The starting design is a 116-residue nanobody with no reliably predicted position on its target, the DNA mimic protein DMP19 C-terminal domain-containing protein from Verrucomicrobiota. All structures and binding effects described here are computed, and none has been measured.

Target sequence: MNVDLAAQRAMDHLAKVGFDHLSESERILAAVWQFAAGVSNNGFAGYYTSRWADLAFYVPAALQQIGAAGLAEIDRQANALFGPDGPSPECKVRASQLQQLGGAVQRKLAALDDRYFDIKEDVDELLGTWFRRLSAAGSR

Starting nanobody: QVQLVESGGGLVRTGGSLRLSCAASGSILRGRPVKWYRQAPGLQREWIATIQVFSPSEYASSVEGRFTGSRENEETVYLYLNNLEPEDTAVYYCEVYDYRRRVSYWGQGTQVTVSS

Predicted starting complex, target first:
């Protein structure tokens, strides 16, 4: 099973049972795939205003697990712009948080977009490599 | 480098069906919406469908119920054209928007011709 199909299955399972009932590998797959797709396609601001960011609170930990430490730092800084409580897991609440934060935060998110696109870490490659290692370990 | 290639066009009779493909090189499709457009002779290119990941796909009213998109992997997106009418005759294009570079990538198009 390729990593994209595994991530799609993890997100389908997330919708059925919720985050707390996912395995650790499912949490990582869903969080990283949604983060990569959301930020790559829409920037951080667009990511946070969509359901793709419902797991935003978990993404820094998931990125660390796949070896994406630089991306984890970028995402931690993005999450921190929401204040000490971070981005809400509820999309409507999170969109309202972002709207209330104003233009200075929007400019900081745009700068983080630049850092995301300029970083040498390839999130797609790292997630794929991590998933292949996970699958190989399952054969012991 | 990014490449999109449409295929699957051809000549069919009214009421017929075709399957169009949009094939992408590399991982350009990962999570990105794929838009379908068509351009009939002498007319402007018109949007007809947006094929999305984990959100409902959207269709122009002129094709809704007759055209259905699918995404089997991050390399190819399909558009199934059913109950074709002569008015569907056009060159069909797929398009993917690159947010980082603020540009769209287009294929070269595939001709669909529907005869009476």
């Amino acid at each position: 099973m390729n990593v994209d199909l595994a991530a799609q299955r993890a997100m389908d399972h997330l919708a059925k049972v919720g985050f707390d009932h996912l395995s650790e590998s499912e949490r990582i797959l869903a969080a990283v795939w949604q983060f990569a797709a959301g930020v790559s396609n829409n920037g951080f601001a667009g990511y946070y205003t969509s359901r793709w960011a419902d797991l935003a609170f978990y993404v820094p930990a998931a990125l660390q697990q796949i070896g994406a430490a630089g991306l984890a730092e970028i995402d931690r800084q993005a999450n921190a712009l929401f204040g000490p409580d971070g981005p809400s897991p509820e999309c409507k609440v999170r969109a309202s948080q972002l709207q209330q934060l104003g233009g200075a935060v929007q400019r900081k998110l745009a700068a983080l977009d630049d850092r995301y696109f300029d970083i040498k870490e390839d999130v797609d490659e790292l997630l794929g490599t991590w998933f292949r290692r996970l699958s190989a370990a399952g054969s012991r | 480098q990014v490449q999109l290639v449409e295929s699957g066009g051809g000549l069919v009779r009214t009421g017929g069906s075709l399957r169009l493909s949009c094939a992408a090189s590399g991982s350009i499709l990962r999570g990105r919406p794929v838009k379908w457009y068509r351009q009939a002779p002498g007319l402007q290119r018109e949007w007809i469908a947006t094929i999305q990941v984990f959100s409902p796909s959207e269709y122009a009213s002129s094709v809704e119920g007759r055209f259905t998109g699918s995404r089997e992997n991050e390399e190819t997106v399909y558009l199934y054209l059913n109950n074709l009418e002569p008015e569907d005759t056009a060159v069909y294009y797929c398009e993917v928007y690159d947010y980082r570079r603020r540009v769209s990538y287009w294929g070269q198009g595939t001709q669909v011709t529907v005869s009476s």

Residues are numbered sequentially along each chain, without an antibody numbering scheme. Replacements are always in the nanobody, mostly in its binding loops, CDR1 to CDR3.

The first design changes tyrosine 99 to phenylalanine in CDR3 and is favored by the calculation. The nanobody now takes a defined position, with Phe99 against the target's Asn41, Asn42, Gly43 and Phe117. Only a hydroxyl has been removed, which suggests that this patch suits a ring with no polar tip to bury. This design becomes the current lead.

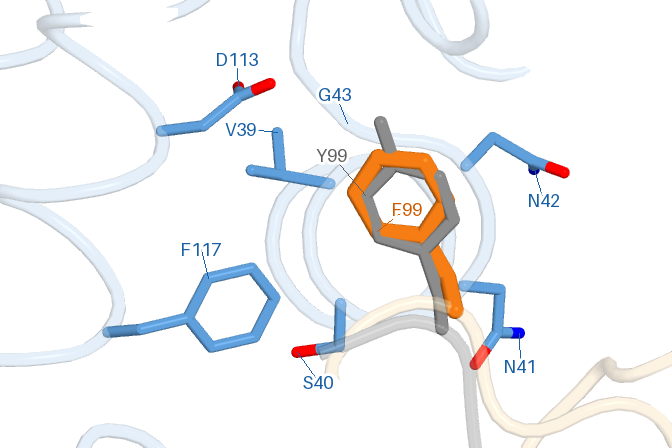
Tyrosine 99 to phenylalanine near target Asn41, Asn42 and Phe117, with the old side chain gray, the new one orange and target residues blue. The close-ups each come from a single predicted structure, whose polar contacts are dashed; some don't hold up in repeat predictions, and the text doesn't count them.

Pairing arginine 32 to leucine in CDR1 with arginine 100 to isoleucine in CDR3 is strongly disfavored. In the current lead, Arg32 hydrogen-bonds to the target's Asn41, while Arg100 lies against the target's Phe117 and bonds to its backbone. Hydrocarbon side chains can make neither bond, and the design has no dependable placement.

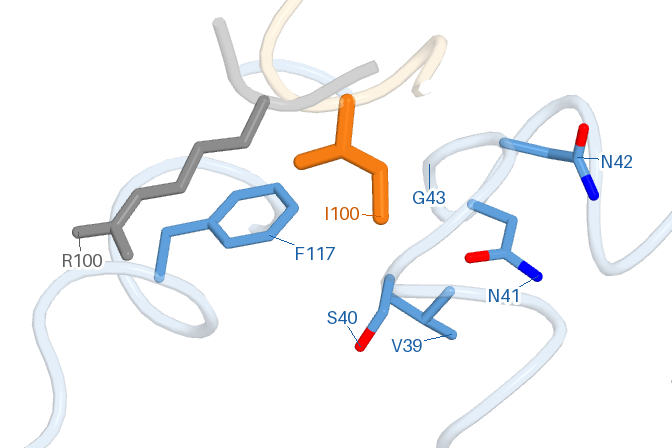
Arginine 100 to isoleucine, overlaid on the earlier pose near target Asn41 and Phe117.

The calculation also strongly disfavors arginine 32 to tyrosine with arginine 100 to lysine. The position on the target again becomes uncertain. Lysine keeps the charge but lacks arginine's flat, multiply bonding tip, which may matter, although the tyrosine could equally be responsible.

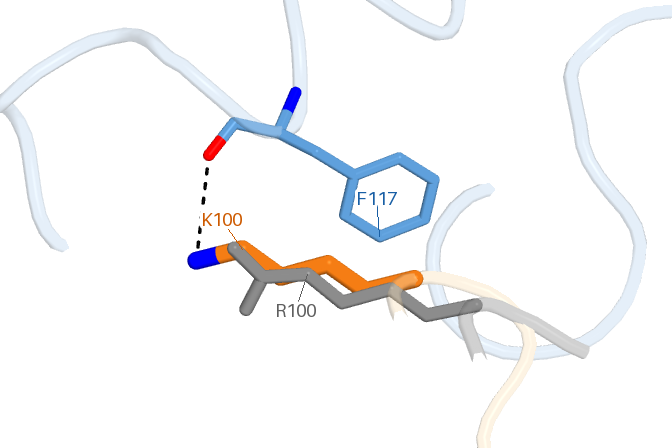
Arginine 100 to lysine beside target Phe117.

Arginine 32 to tyrosine, now with phenylalanine 99 to leucine, is heavily disfavored as well. No convincing pose remains. The design gives up both the arginine that bonds to the target's Asn41 and the ring that rests beside it.

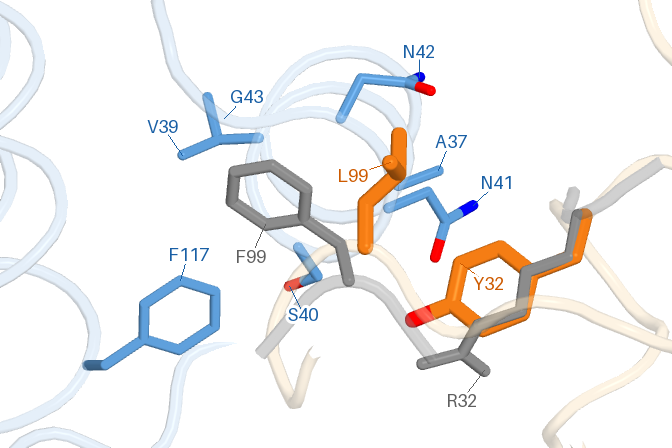
Phenylalanine 99 to leucine and arginine 32 to tyrosine, overlaid on the earlier pose near target Asn41 and Phe117.

Combining glycine 31 to serine in CDR1 with phenylalanine 99 to leucine is disfavored by a wide margin. Gly31 only grazes the target's Trp33, Asn41 and Trp52, whereas Phe99 is well seated. The pose dissolves, perhaps because leucine cannot supply a broad, flat face, though serine may also restrict the loop.

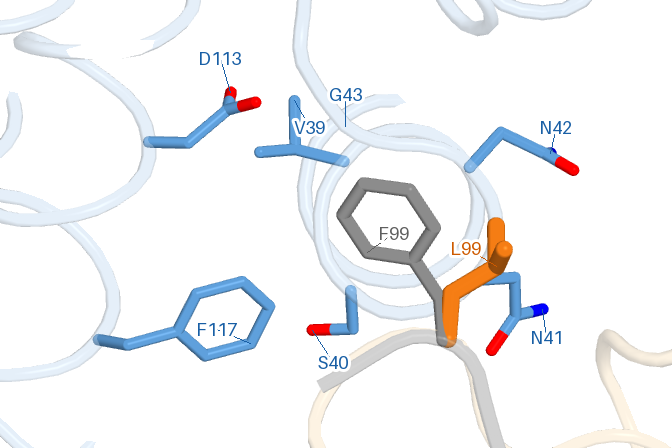
Phenylalanine 99 to leucine, overlaid on the earlier pose near target Asn41, Asp113 and Phe117.

On its own, proline 33 to isoleucine in CDR1 is disfavored. Pro33 has no stable contact with the target, so contacts do not explain why the placement becomes unreliable. The Phe99 design remains the current lead.

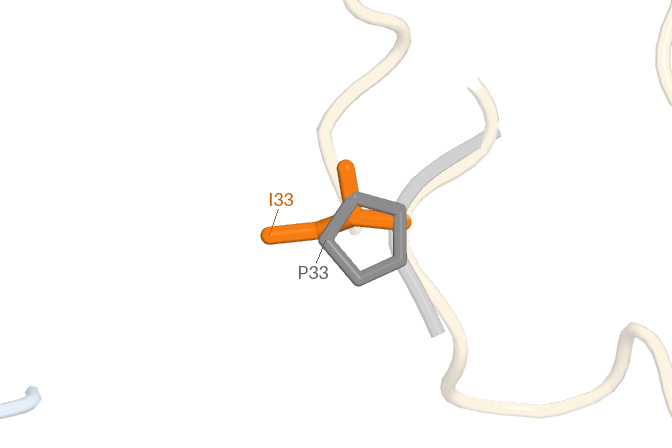
Proline 33 to isoleucine, overlaid on the earlier pose, with no target residue near enough to draw.

The calculation favors glycine 31 to lysine. Where glycine hardly touched, Lys31 lays its hydrocarbon stem on the target's Trp33 and Ala37, forms a salt bridge with Asp124 and makes a backbone hydrogen bond with Asn41. A long, positively tipped side chain seems well matched to a nonpolar surface bordered by acid.

The nanobody also shifts. Its Arg30 and Arg32 lose their bonds to the target's Asn41, its Val53 meets the target's Trp33, and framework Glu74 comes near the like-charged target Asp4. Lys31 joins the current lead.

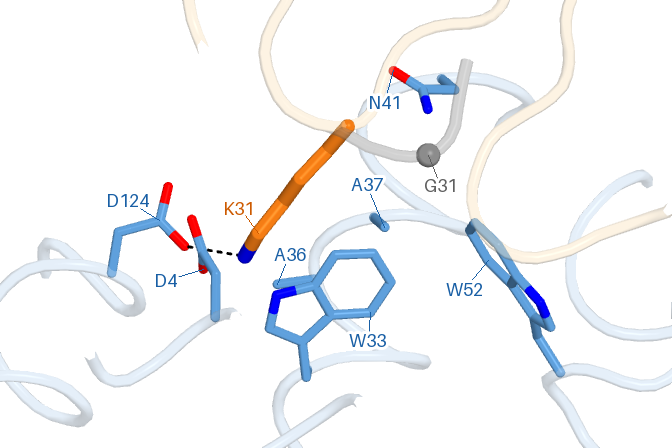
Glycine 31 to lysine among target Trp33, Ala37, Asn41 and Asp124.

In CDR2, valine 53 to threonine together with serine 55 to proline is favored. Thr53 keeps valine's contact with the target's Trp33 and adds Gln8. Pro55 rests on the target's Trp52, which serine only brushed, and proline rings generally sit well on aromatic faces. Between them, Phe54 moves from the target's Gln8 and Trp33 to Gln34 and Arg51, while in CDR1 Arg30 loses a salt bridge to target Asp124. Both replacements are kept, and their contributions cannot be separated.

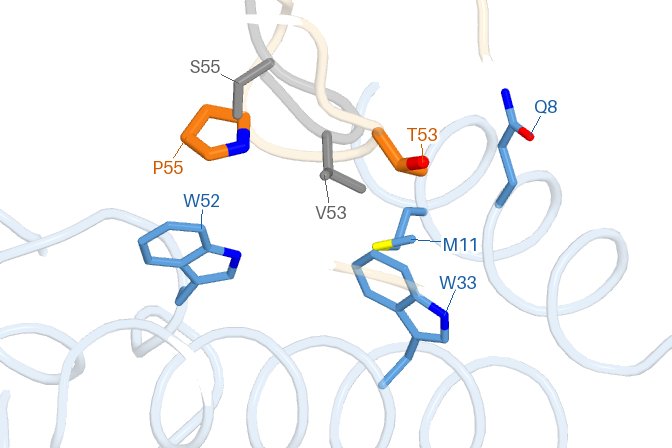
Valine 53 to threonine and serine 55 to proline near target Gln8, Trp33 and Trp52.

Arginine 30 to aspartate in CDR1, made with threonine 53 to leucine, is disfavored by the calculation. Leu53 touches the same residues as threonine did. Arg30, however, had a salt bridge to the target's Asp4 and lay against Asp124, and Asp30 loses that bridge and puts negative charge near Asp124. Repulsion is the likelier explanation.

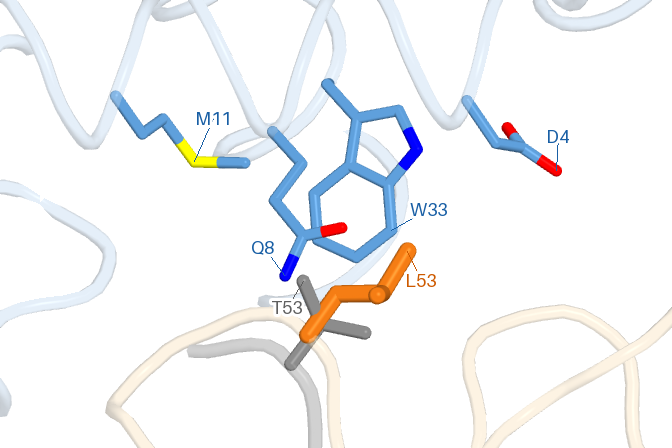
Threonine 53 to leucine near target Gln8 and Trp33.

The next design joins proline 33 to isoleucine with threonine 53 to tyrosine, and the calculation favors it. Pro33 by now grazes the target's Asn41, and Ile33 packs against both Asn41 and Trp52 and makes a backbone hydrogen bond with Asn41. Unlike proline, isoleucine has a backbone NH to donate. Tyr53 stays on the target's Trp33 but leaves Gln8, and Phe99 gains contact with target Asp113.

Both replacements enter the current lead. Isoleucine 33 was disfavored earlier, so its value may depend on the shifted pose or on its new neighbors.

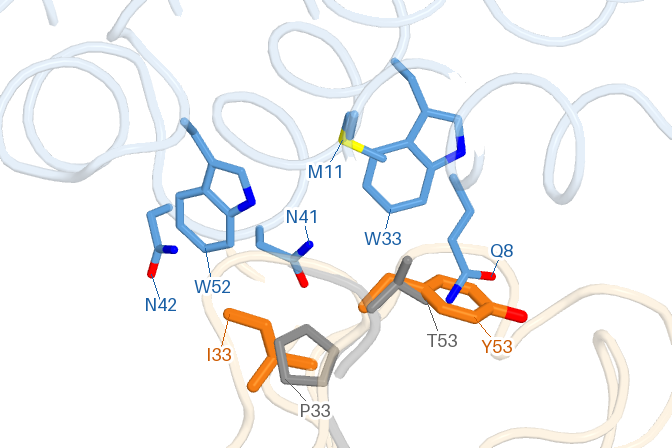
Threonine 53 to tyrosine and proline 33 to isoleucine near target Trp33, Asn41 and Trp52.

Lysine 31 to tyrosine with tyrosine 97 to leucine in CDR3 is strongly disfavored. In the current lead, Lys31 bridges to both Asp4 and Asp124 of the target. Tyr31 preserves the packing on target Trp33, Ala36 and Ala37 and the backbone bond, but forms neither salt bridge. Position 97 has only a glancing contact with target Asn41 before and after, and Phe99 loses target Asp113. The missing charge is the most visible cost.

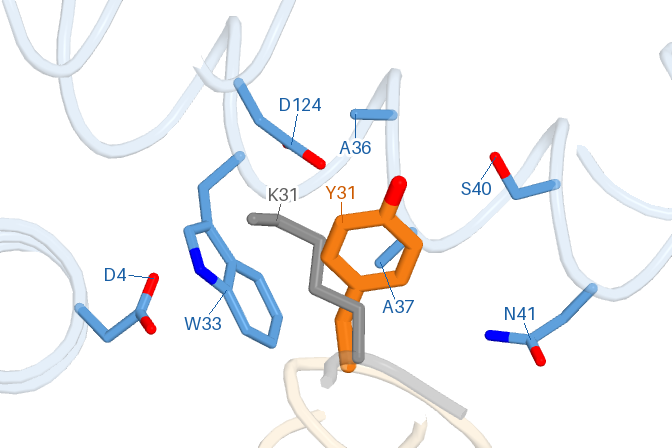
Lysine 31 to tyrosine near target Asp4, Trp33 and Asp124.

The calculation weighs heavily against arginine 32 to asparagine with phenylalanine 99 to asparagine. No reliable pose survives. Arg32 now scarcely reaches the target's Asn41, so the probable cause is the exchange of the well-packed Phe99 ring for a small polar amide.

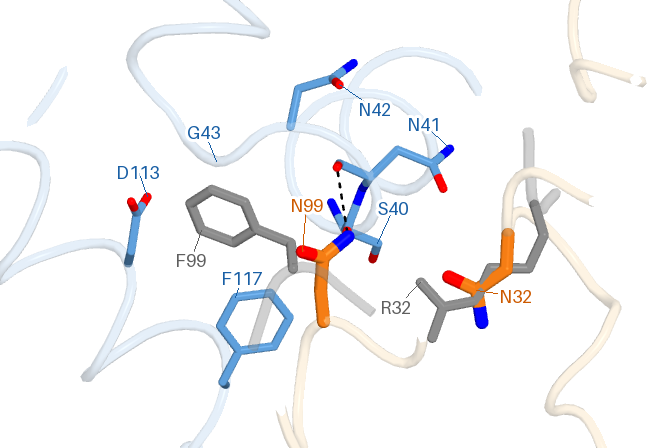
Phenylalanine 99 to asparagine and arginine 32 to asparagine near target Asn41 and Phe117.

Another design, lysine 31 to phenylalanine with tyrosine 97 to lysine, is sharply disfavored. Phe31 retains the packing but neither salt bridge, Lys97 makes no lasting contact, and Phe99 again loses target Asp113. Both aromatic replacements at position 31 suggest that packing cannot substitute for charge, though each is accompanied by the loss of Tyr97.

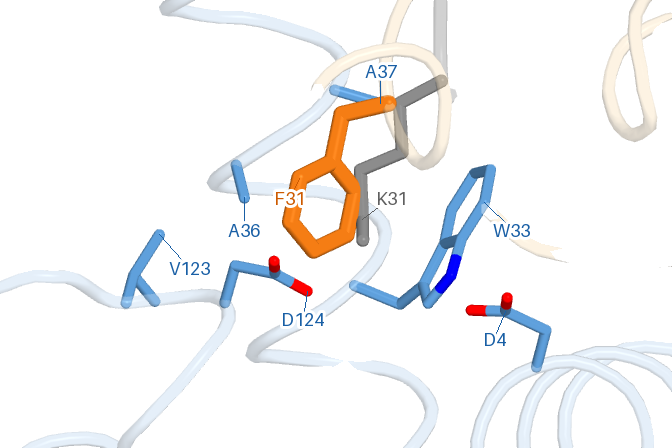
Lysine 31 to phenylalanine near target Asp4, Trp33 and Asp124.

Arginine 32 to lysine with phenylalanine 54 to methionine in CDR2 is favored by the calculation. Lys32 stays peripheral, skimming the target's Ser40 and Asn41. Met54 keeps the target's Met11 and Trp52 and gains Trp33, giving up Gln34, Arg51 and a backbone bond with Trp52. A flexible nonpolar chain plausibly fits among these residues better than a rigid ring.

Tyr53 also gains the target's Ala37 and Gly38. Lys31 loses target Asp4 and Ala36, but Arg30 now bridges to both Asp4 and Asp124. The pair is carried into the current lead.

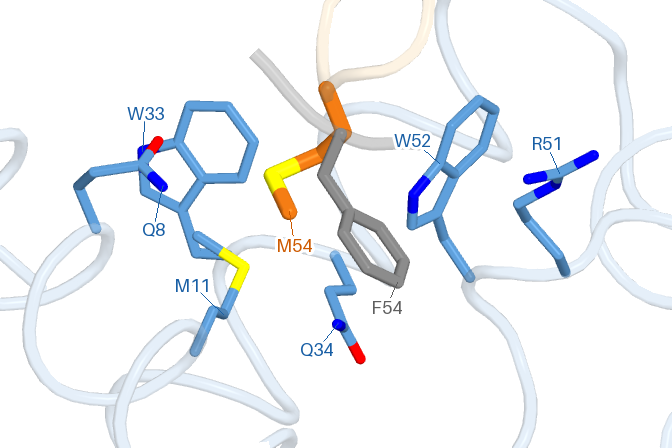
Phenylalanine 54 to methionine among target Met11, Trp33 and Trp52.

The calculation disfavors arginine 30 to serine combined with tyrosine 53 to threonine. Ser30 offers one hydrogen bond to the target's Asp4 in place of two salt bridges. Tyr53 spanned the target's Trp33, Ala37, Gly38, Asn41 and Trp52, of which Thr53 reaches only Trp33. Lys31 recovers its bridge to target Asp4 and some packing, apparently too little to compensate.

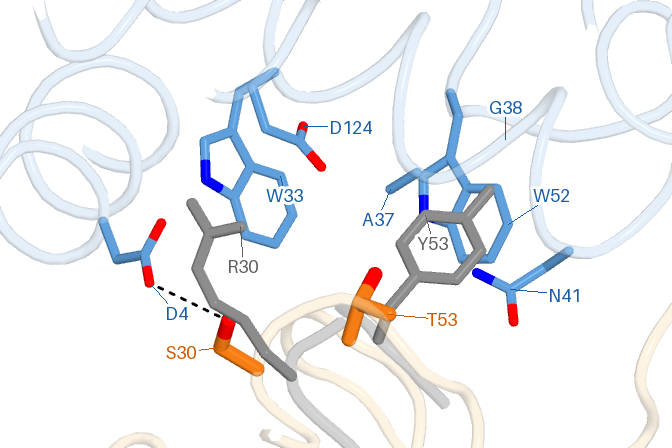
Tyrosine 53 to threonine and arginine 30 to serine near target Asp4, Trp33, Trp52 and Asp124.

Methionine 54 to histidine, made alone, is disfavored. His54 keeps the target's Met11 and gains hydrogen bonds with Gln34 and, through the backbone, Trp52, but no longer packs on either tryptophan. Tyr53 loses target Ala37 and Gly38, and Lys31 regains target Asp4 as Arg30 loses its bridge to Asp124. Nonpolar fit seems to be worth more here than added hydrogen bonds.

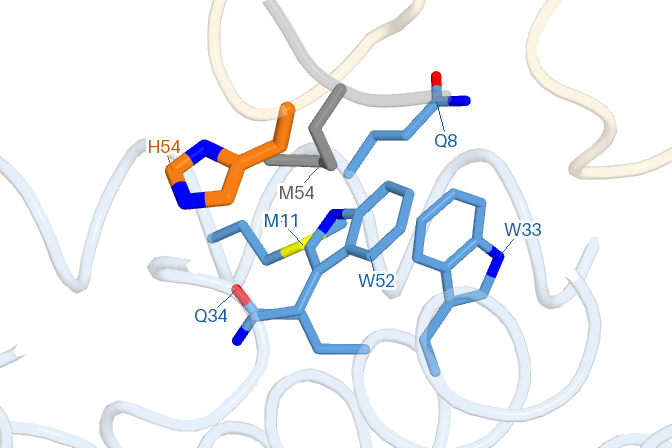
Methionine 54 to histidine near target Met11, Trp33, Gln34 and Trp52.

The best design overall is therefore the one carrying Lys31, Lys32, Ile33, Tyr53, Met54, Pro55 and Phe99. It is strongly favored over the starting nanobody, and its interface is predicted with confidence.

Final nanobody: QVQLVESGGGLVRTGGSLRLSCAASGSILRKKIVKWYRQAPGLQREWIATIQYMPPSEYASSVEGRFTGSRENEETVYLYLNNLEPEDTAVYYCEVYDFRRRVSYWGQGTQVTVSS

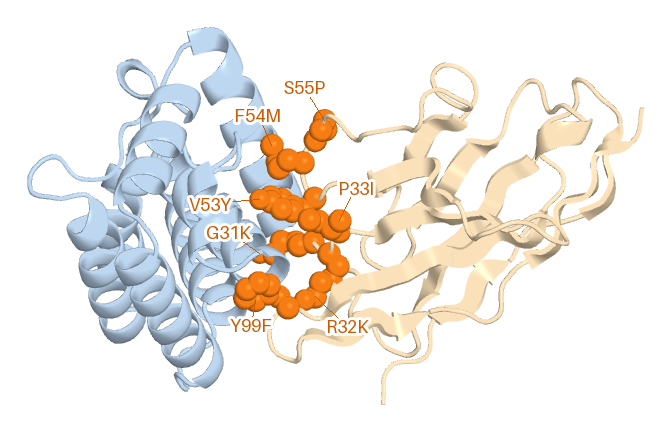
The whole final complex, with the target pale blue, the nanobody pale orange and side chains that differ from the start as orange spheres.

Against this target, the predictions favor long, positive side chains at nanobody positions 30 and 31, facing the target's Asp4 and Asp124. They favor backbone hydrogen bonds from Lys31 and Ile33 with the target's Asn41, the latter seen only after the pose shifts. The target's Met11, Trp33 and Trp52 are best covered by a broad aromatic at position 53 and a flexible nonpolar chain at 54, with Pro55 beside Trp52. In CDR3, the predictions favor phenylalanine at 99 against the target's Asn41 to Gly43, Asp113 and Phe117, and retaining Arg100, which bonds to the backbone of target Phe117 and pairs with Asp118.

The changes to avoid are histidine at 54, tyrosine at 99 and, on the less certain evidence of paired replacements, loss of positive charge at 30 or 31, a small side chain in place of Tyr53, and leucine or asparagine at 99.